The problem at this site is to bury greasy side chains on a surface that is also crowded with charge. The target, an HTH marR-type domain-containing protein, presents aliphatic and aromatic groups among lysines, an arginine and carboxylates, and a binder has to accommodate them all. Every structure and binding effect here is inferred by computation, not observed.

Target sequence: MEKYKSIDHQLRATWQTVAKMYNEQAVKHDSTMATAFVLLNIDKVKGTPSTALGPLMGMEPTSLSRILKNMEDKGAISREKNPEDGRSVIIKLTAYGKEMRAISKGHVIQFNDTVMHHVTEKDLEGFFKVTSAINKLIATKEIYKEISKKAV

The starting design, a 90-residue minibinder and the first incumbent: SGRAEFRIAQELAFIVEDIFDDYEEEIREKLKEKGMEFSEAFDSDENWIELLEVMVEEAEENPGDDGDRAELRLVKKMLKMAKREARRRQ

The two are predicted to dock like this:
Amino acid sequence: MEKYKSIDHQLRATWQTVAKMYNEQAVKHDSTMATAFVLLNIDKVKGTPSTALGPLMGMEPTSLSRILKNMEDKGAISREKNPEDGRSVIIKLTAYGKEMRAISKGHVIQFNDTVMHHVTEKDLEGFFKVTSAINKLIATKEIYKEISKKAV
Amino acid sequence: SGRAEFRIAQELAFIVEDIFDDYEEEIREKLKEKGMEFSEAFDSDENWIELLEVMVEEAEENPGDDGDRAELRLVKKMLKMAKREARRRQ
Repeated sequence: MEKYKSIDHQLRATWQTVAKMYNEQAVKHDSTMATAFVLLNIDKVKGTPSTALGPLMGMEPTSLSRILKNMEDKGAISREKNPEDGRSVIIKLTAYGKEMRAISKGHVIQFNDTVMHHVTEKDLEGFFKVTSAINKLIATKEIYKEISKKAV
Repeated sequence: SGRAEFRIAQELAFIVEDIFDDYEEEIREKLKEKGMEFSEAFDSDENWIELLEVMVEEAEENPGDDGDRAELRLVKKMLKMAKREARRRQ
């Protein structure tokens, strides 16, 4: 029996179990969940500008830079000059990186497909409606909107 | 805003990118027949829905293994949700 169901607790608790599951799969391939999601945000054919990856993943530049360096050291990515913007680099997958990405893609697709087959369409739509409402309230700064004080 | 390319990158954007990479010429040709460039897909709900419809069409013409079928099911779910969201905004 769930003793205390709050929105933020449920989001954190469920994500932590999903993340643990993804990490357990990634470790079988000498990888991590964080690396897997960086791989998935790199276009498998064209590569992805390094300046685009941080915003796409909602990551701090220093955290992303550390992951990319580790991936480069392991031979999963290379860096190329961006011919359309000489001030940025294109992060490209090596053959090994493409293999790691395909494995990570399989794990994410299987998770989503499996869960979608075990819940009703109505409940799934309800989940996305709730999560969208949360994101909108945060983006519009409605959560901690200050109440005007009355003059005394 | 530079509309973060593939703003759908949150959950399953890699699927859209992968299908486009696999069938780029076919998808561009079908979009051109509808008067649209791939770069315009994120300009409106209508353009986004059109891209997803073209991608479902291409993926269905090229069936593959169990992983490819699961991918197609997810793209079809994305299309259904996009259509519902577009109607809700109208």

The binder meets the target mainly through helices 1 and 4. Each trial modifies the incumbent, the best design so far, and is compared with it. Changes always refer to binder positions.

Trial 1 makes F to W at position 20 and R to L at position 73. Predicted direction of binding: sharply downward. Binder F20, in helix 1, only grazes target K46, while R73, in helix 4, forms a salt bridge with target D113 and lies against H117. The variant has no reliable pose. Leucine cannot keep that bridge, but the bulkier tryptophan may share the blame.

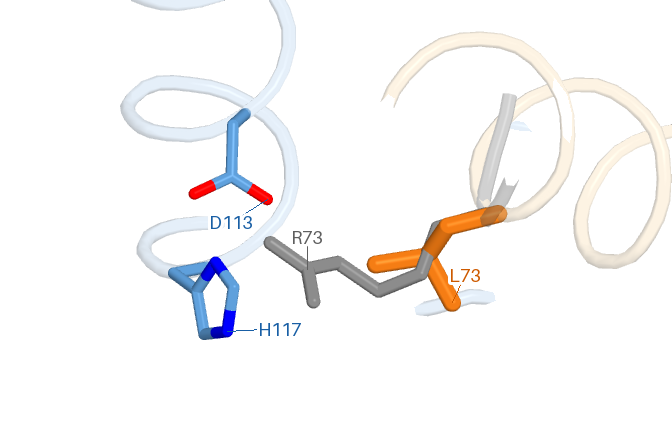
R to L at position 73 near target D113 and H117, with the old side chain gray, the new one orange and target residues blue. In every panel, a dashed line is a polar contact in that particular model; the text follows the consensus of the predictions, so the two can differ.

Trial 2, D to R at position 21: likely a far poorer binder than the incumbent, as modelled. Binder D21, in helix 1, rests on target V45 and pairs with K46, despite sitting near the like-charged D43. With arginine, no dependable complex emerges. The attraction to target K46 plausibly matters more than the repulsion from D43.

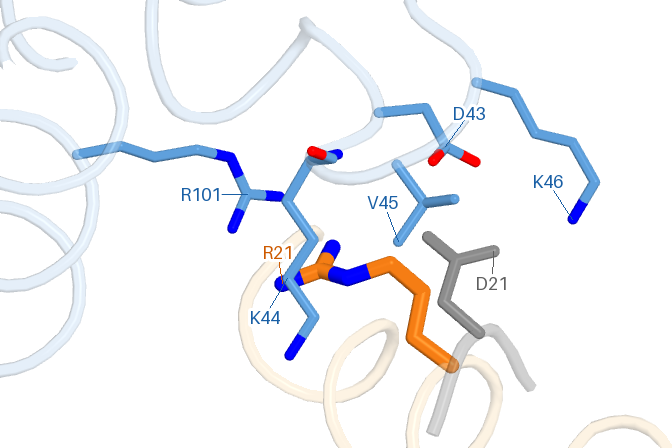
D to R at position 21, overlaid on the earlier pose, with target D43, K44, V45 and K46.

Trial 3 makes F to L at position 14 and E to K at position 61. Should these be adopted, the target is expected to be held far more weakly. Binder F14, in helix 1, nestles against target L40, K105 and V108; E61, in helix 3, has no lasting contact. The variant's placement is uncertain. Losing the ring is the more direct suspect, though the charge reversal could contribute.

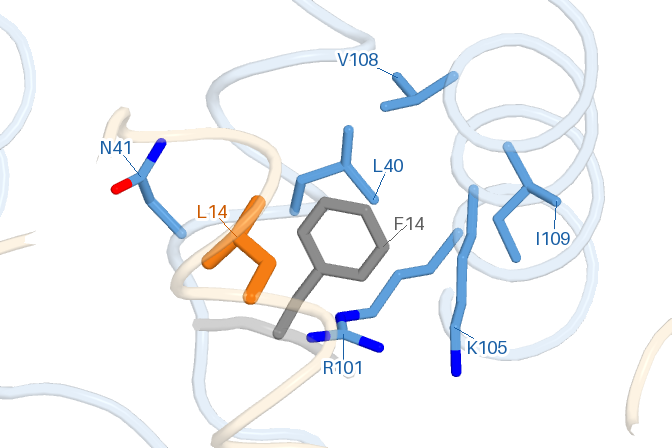
F to L at position 14, with target L40, K105, V108 and I109.

Trial 4 makes E to H at position 11 and F to Y at position 14. Computed binding goes down. Binder position 11, in a loop, makes no persistent contact either way. Y14 keeps target L40 but loses K105 and V108, perhaps because its hydroxyl suits this nonpolar patch poorly. Salt bridges also disappear from binder D21 and E24 to target K46, and from binder K77 to target E121.

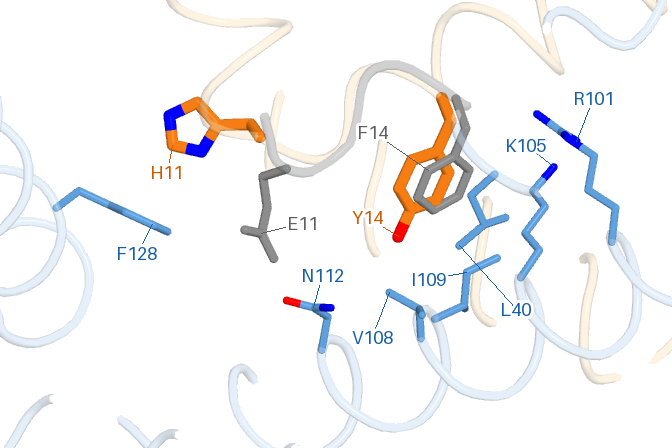
F to Y at position 14 and E to H at position 11, with target L40, K105, V108 and N112.

Trial 5, E to W at position 11 and E to K at position 24: predicted to bind much less well than the incumbent. Binder E11 has no steady partner to lose, but E24, in helix 1, pairs with target K46. The variant cannot be placed with confidence. A lysine could turn that attraction into repulsion, although the tryptophan's effect cannot be separated out.

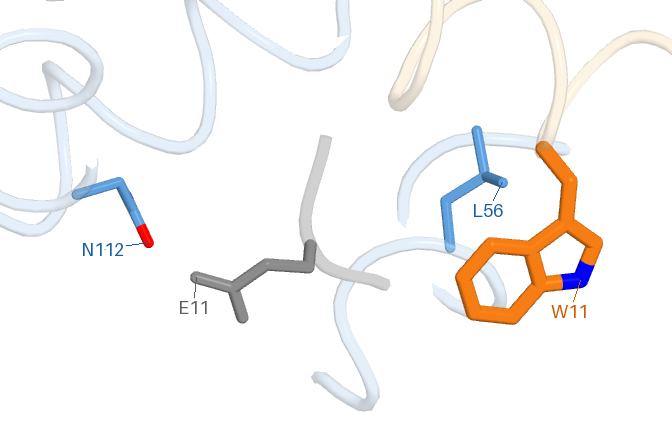
E to W at position 11, overlaid on the earlier pose, with target L56 and N112.

Trial 6 makes E to V at position 11 and F to L at position 14. With these, the modelled hold on the target weakens. Binder V11 finds new contact with target V108 and N112, and binder M81 reaches target L124. However, L14 retains only target L40 and K105, and the bridges from binder D21 to target K46 and binder K77 to target E121 vanish. The added packing apparently fails to cover the losses.

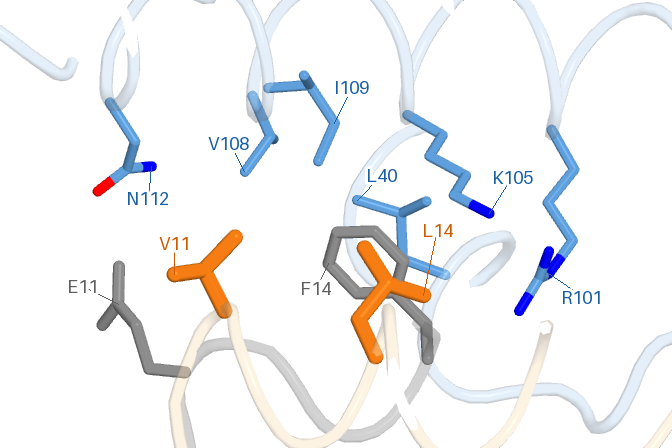
F to L at position 14 and E to V at position 11, with target L40, K105, V108 and N112.

Trial 7 makes E to K at position 5 and R to Y at position 84. Predicted direction: steeply downward. Binder E5, in a loop, has no stable contact, whereas R84, in helix 4, bridges target E121 and E125. No trustworthy pose results. Tyrosine offers those carboxylates no positive charge, a possible cause, though position 5 changes too.

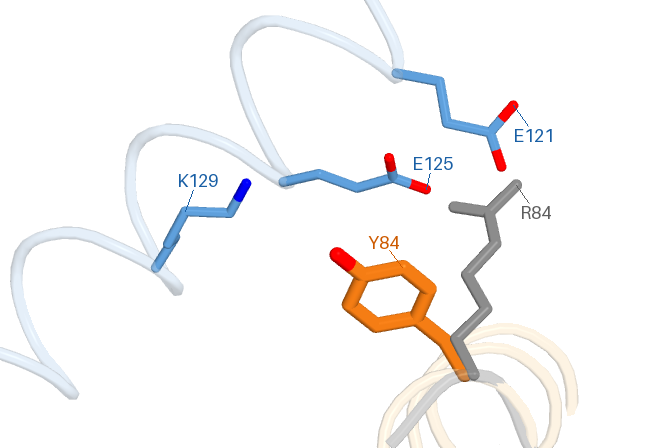
R to Y at position 84, overlaid on the earlier pose, with target E121, E125 and K129.

Trial 8, E to K at position 17: a poorer binder than the incumbent, by prediction. Binder E17, in helix 1, sits near target D43, so reversing its charge looks helpful on paper. Yet K17 merely brushes target I42 and D43, and the binder shifts. Its F6, F14 and D18 gain contact with target L56, F37 and K44 respectively, the last as a salt bridge. Meanwhile binder F14 leaves target K105, and binder D21 leaves target V45 and K46. The new arrangement seems a bad trade.

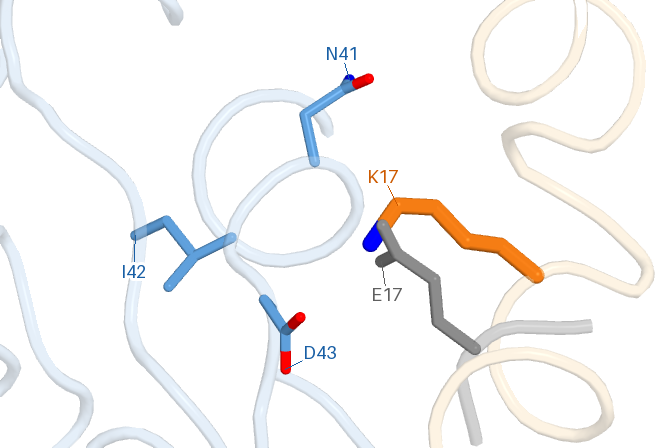
E to K at position 17, with target N41, I42 and D43.

Trial 9 makes D to K at position 21 and R to H at position 84. If they are adopted, the target is expected to be held more weakly. Binder K21 keeps target V45 and bridges D43, and binder E17's repulsion from that aspartate disappears, but K21 now faces the like-charged target K46. Binder H84 touches and hydrogen-bonds to target E125, without the arginine's bridges to E121 and E125. Either exchange could account for the decline.

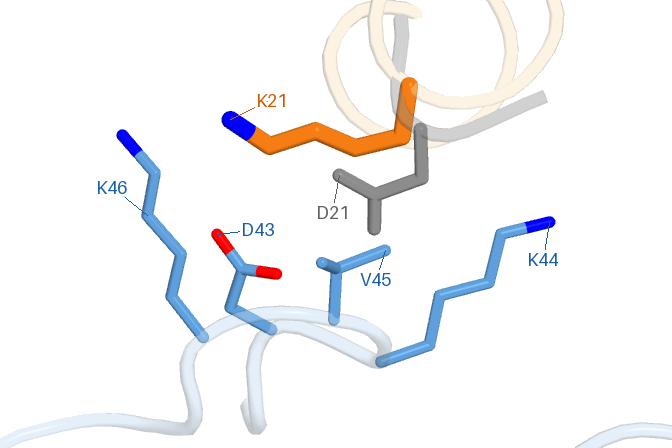
D to K at position 21, with target D43, K44, V45 and K46.

Trial 10 makes F to Y at position 20 and D to F at position 21. Computed binding falls a long way. Both binder positions border target K46, and the variant has no reliable pose. Like arginine and lysine before it, phenylalanine at position 21 removes the carboxylate that pairs with K46. That is a plausible common cause, although the tyrosine is not tested alone.

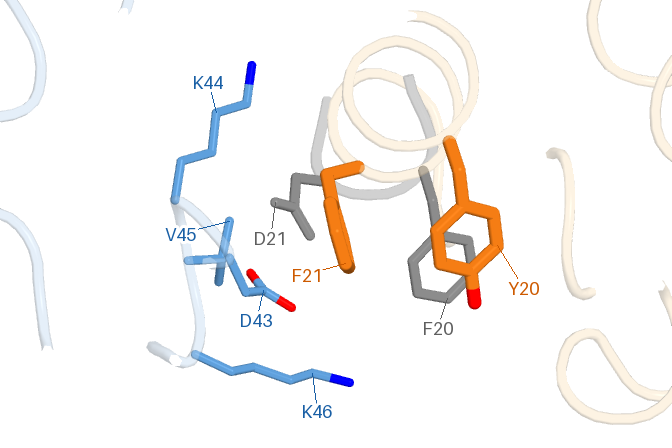
D to F at position 21 and F to Y at position 20, with target D43, K44, V45 and K46.

Trial 11, E to M at position 17 and R to I at position 73: likely a much poorer binder than the incumbent, as computed. Methionine removes a charge near target D43, while isoleucine gives up the bridge to target D113. The binder's placement becomes uncertain. Both aliphatic replacements of binder R73 accompany large drops, suggesting that its charge matters, but neither is isolated.

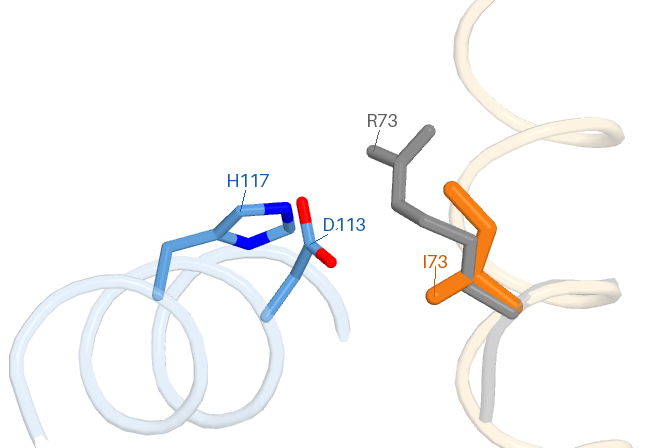
R to I at position 73, overlaid on the earlier pose, with target D113 and H117.

Trial 12 makes A to P at position 9 and L to I at position 74. Should these be adopted, the target is predicted to be held more tightly. Binder position 9, in a loop, has no steady contact before or after. I74, in helix 4, meets target I109, N112 and M116 just as leucine does. The contacts do not explain the gain; a stiffer loop or a snugger branched side chain might. This pair becomes part of the incumbent.

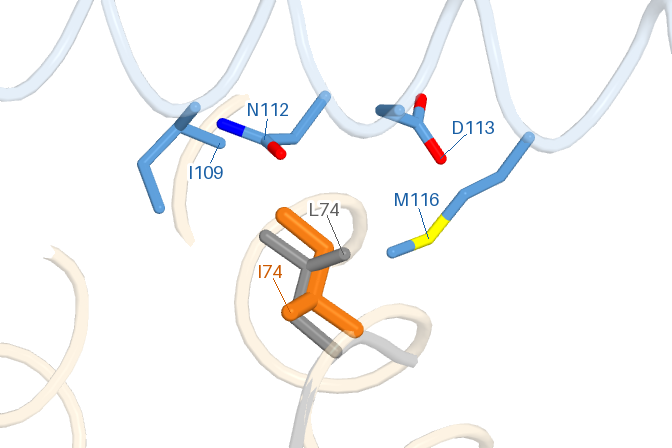
L to I at position 74, with target I109, N112, D113 and M116.

Trial 13 makes M to F at position 78. Predicted direction of binding: upward. Binder M78, in helix 4, makes no lasting contact, whereas F78 settles against target M116 and F128. A broad, rigid ring suits sulfur-containing and aromatic neighbors, and probably buries nonpolar surface that methionine leaves uncovered. The change acts alone, earns the credit and is carried forward.

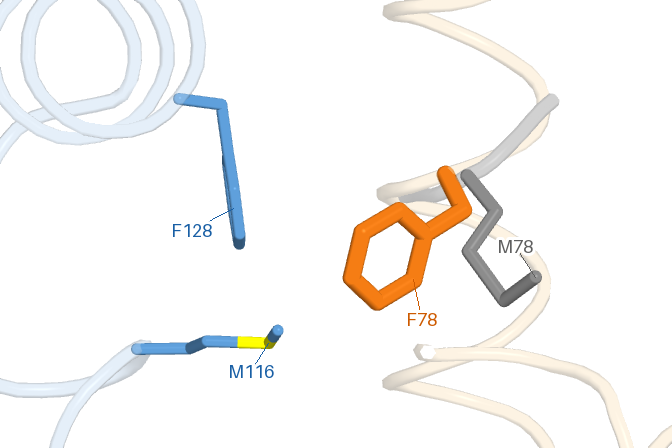
M to F at position 78, with target M116 and F128.

Trial 14, F to L at position 14 and K to T at position 77: expected to bind less well than the incumbent. Binder F14 by now spans target L40, K105, V108 and I109; leucine reaches only L40. T77, in helix 4, keeps target M116 but loses the bridge to E121. Binder P9 and E11 gain contact with target F128 and V108 respectively, and binder Q10 hydrogen-bonds to target N41, apparently without making up the difference.

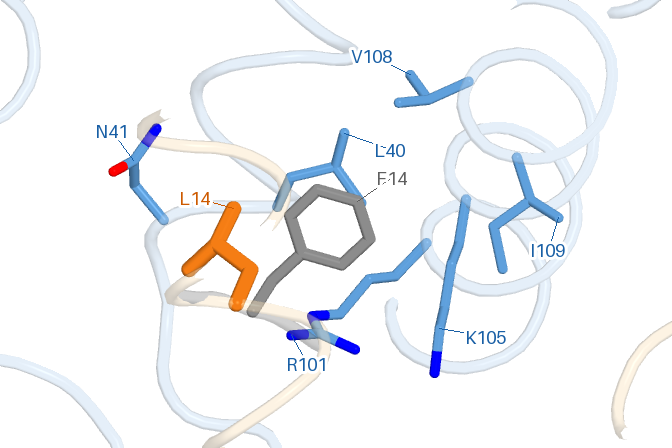
F to L at position 14, with target L40, N41, K105, V108 and I109.

Trial 15 makes D to N at position 18 and M to K at position 81. With these, the modelled hold on the target is far weaker. Binder D18, in helix 1, lies against target K44 and bridges R101 and K105. Binder M81, in helix 4, covers target L124, E125 and F128. No credible pose remains. Neutralizing the aspartate or bringing a charge to a largely greasy patch could each be costly.

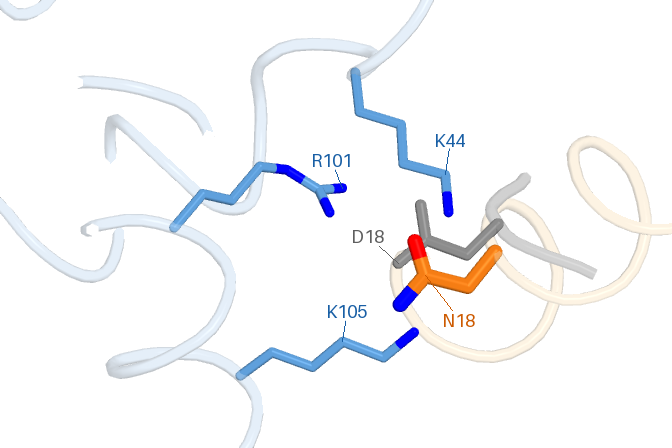
D to N at position 18, overlaid on the earlier pose, with target K44, R101 and K105.

Trial 16 makes F to L at position 14 and R to K at position 69. Computed direction: downward. Binder position 69, in helix 4, has no steady contact with either side chain. L14 again keeps only target L40, despite a new hydrogen bond from binder Q10 to target N41. Since the accompanying change preserves charge, the missing ring is the likelier cause.

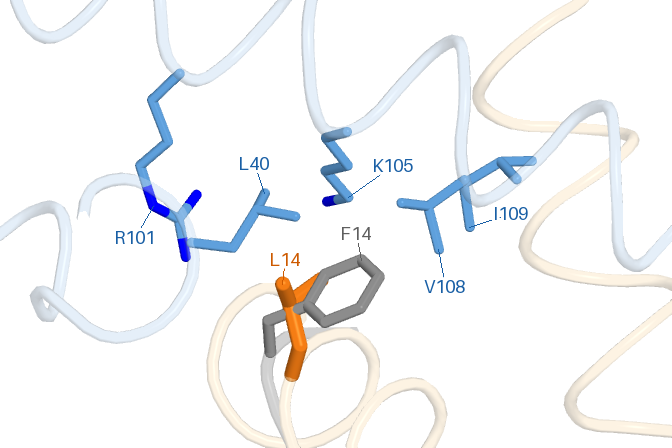
F to L at position 14, with target L40, K105, V108 and I109.

Trial 17, G to V at position 67 and K to R at position 80: predicted to be a better binder than the incumbent. In helix 4, binder G67 scarcely reaches target I109, while valine presses against G106 and I109. Binder R80 preserves the bridge to target E121 but not the lysine's packing there, and binder R84 loses its packing against target E125. Filling the space beside a target glycine is the plausible gain, though the changes are not separated. Both are kept.

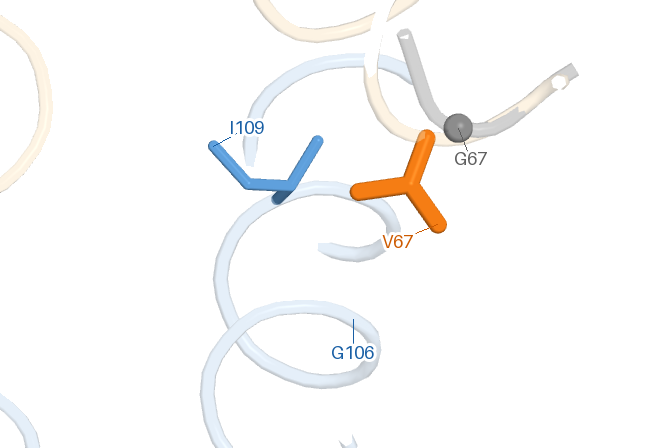
G to V at position 67, with target G106 and I109.

Trial 18 makes F to Y at position 6 and F to L at position 14. Should they be adopted, the target is expected to be held more weakly. In the incumbent, binder loop residue F6 lies across target E125, F128 and K129; tyrosine keeps none of these steadily. L14 retains only target L40. Binder L12 also leaves target N112, while binder R84 regains packing on target E125. Reduced burial at either changed position could explain the drop.

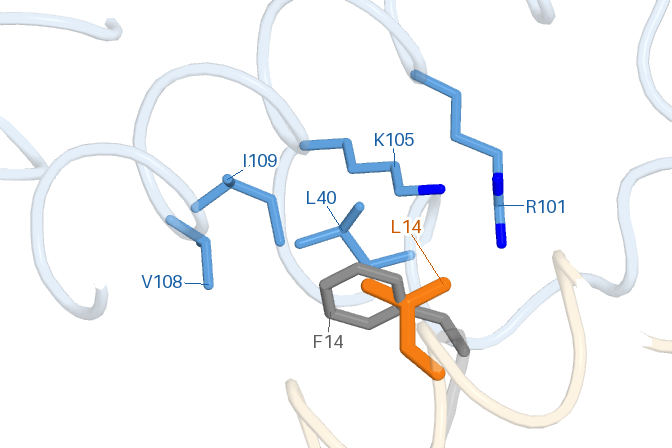
F to L at position 14, with target L40, K105, V108 and I109.

The best design overall comes from trial 17 and carries A to P at position 9, G to V at position 67, L to I at position 74, M to F at position 78 and K to R at position 80. It is predicted to bind far better than the start, with a confidently modelled interface.

Final sequence: SGRAEFRIPQELAFIVEDIFDDYEEEIREKLKEKGMEFSEAFDSDENWIELLEVMVEEAEENPGDDVDRAELRIVKKFLRMAKREARRRQ

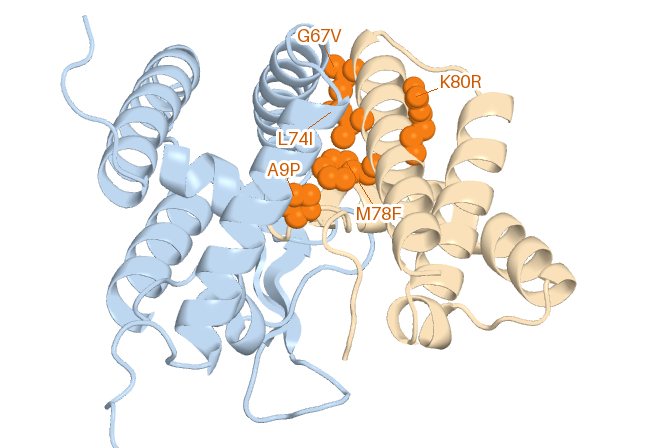
The final complex, with the target pale blue, the binder pale orange and side chains that differ from the start as orange spheres.

The predictions favor a binder that covers the target's nonpolar surface closely. In helix 1, that means phenylalanine at position 14 against target L40, K105, V108 and I109. Every variant with leucine or tyrosine there fares worse, though each carries another change. In helix 4, the clearest gain is phenylalanine at position 78 against target M116 and F128. The favored design also has branched aliphatic residues at positions 67 and 74 around target I109, methionine at position 81 by target L124, and loop residues F6 and P9 on target F128.

Around this packing, the predictions favor complementary charges. Binder carboxylates at positions 18, 21, 22, 24 and 71 serve target K44, K46, R101 and K105. Basic residues at binder positions 73, 77, 80 and 84 serve target D113, E121 and E125. The changes to avoid, on this computed evidence, are removing those salt bridges, shrinking the side chain at position 14, and reversing the charge at position 17 or 21 merely to complement target D43.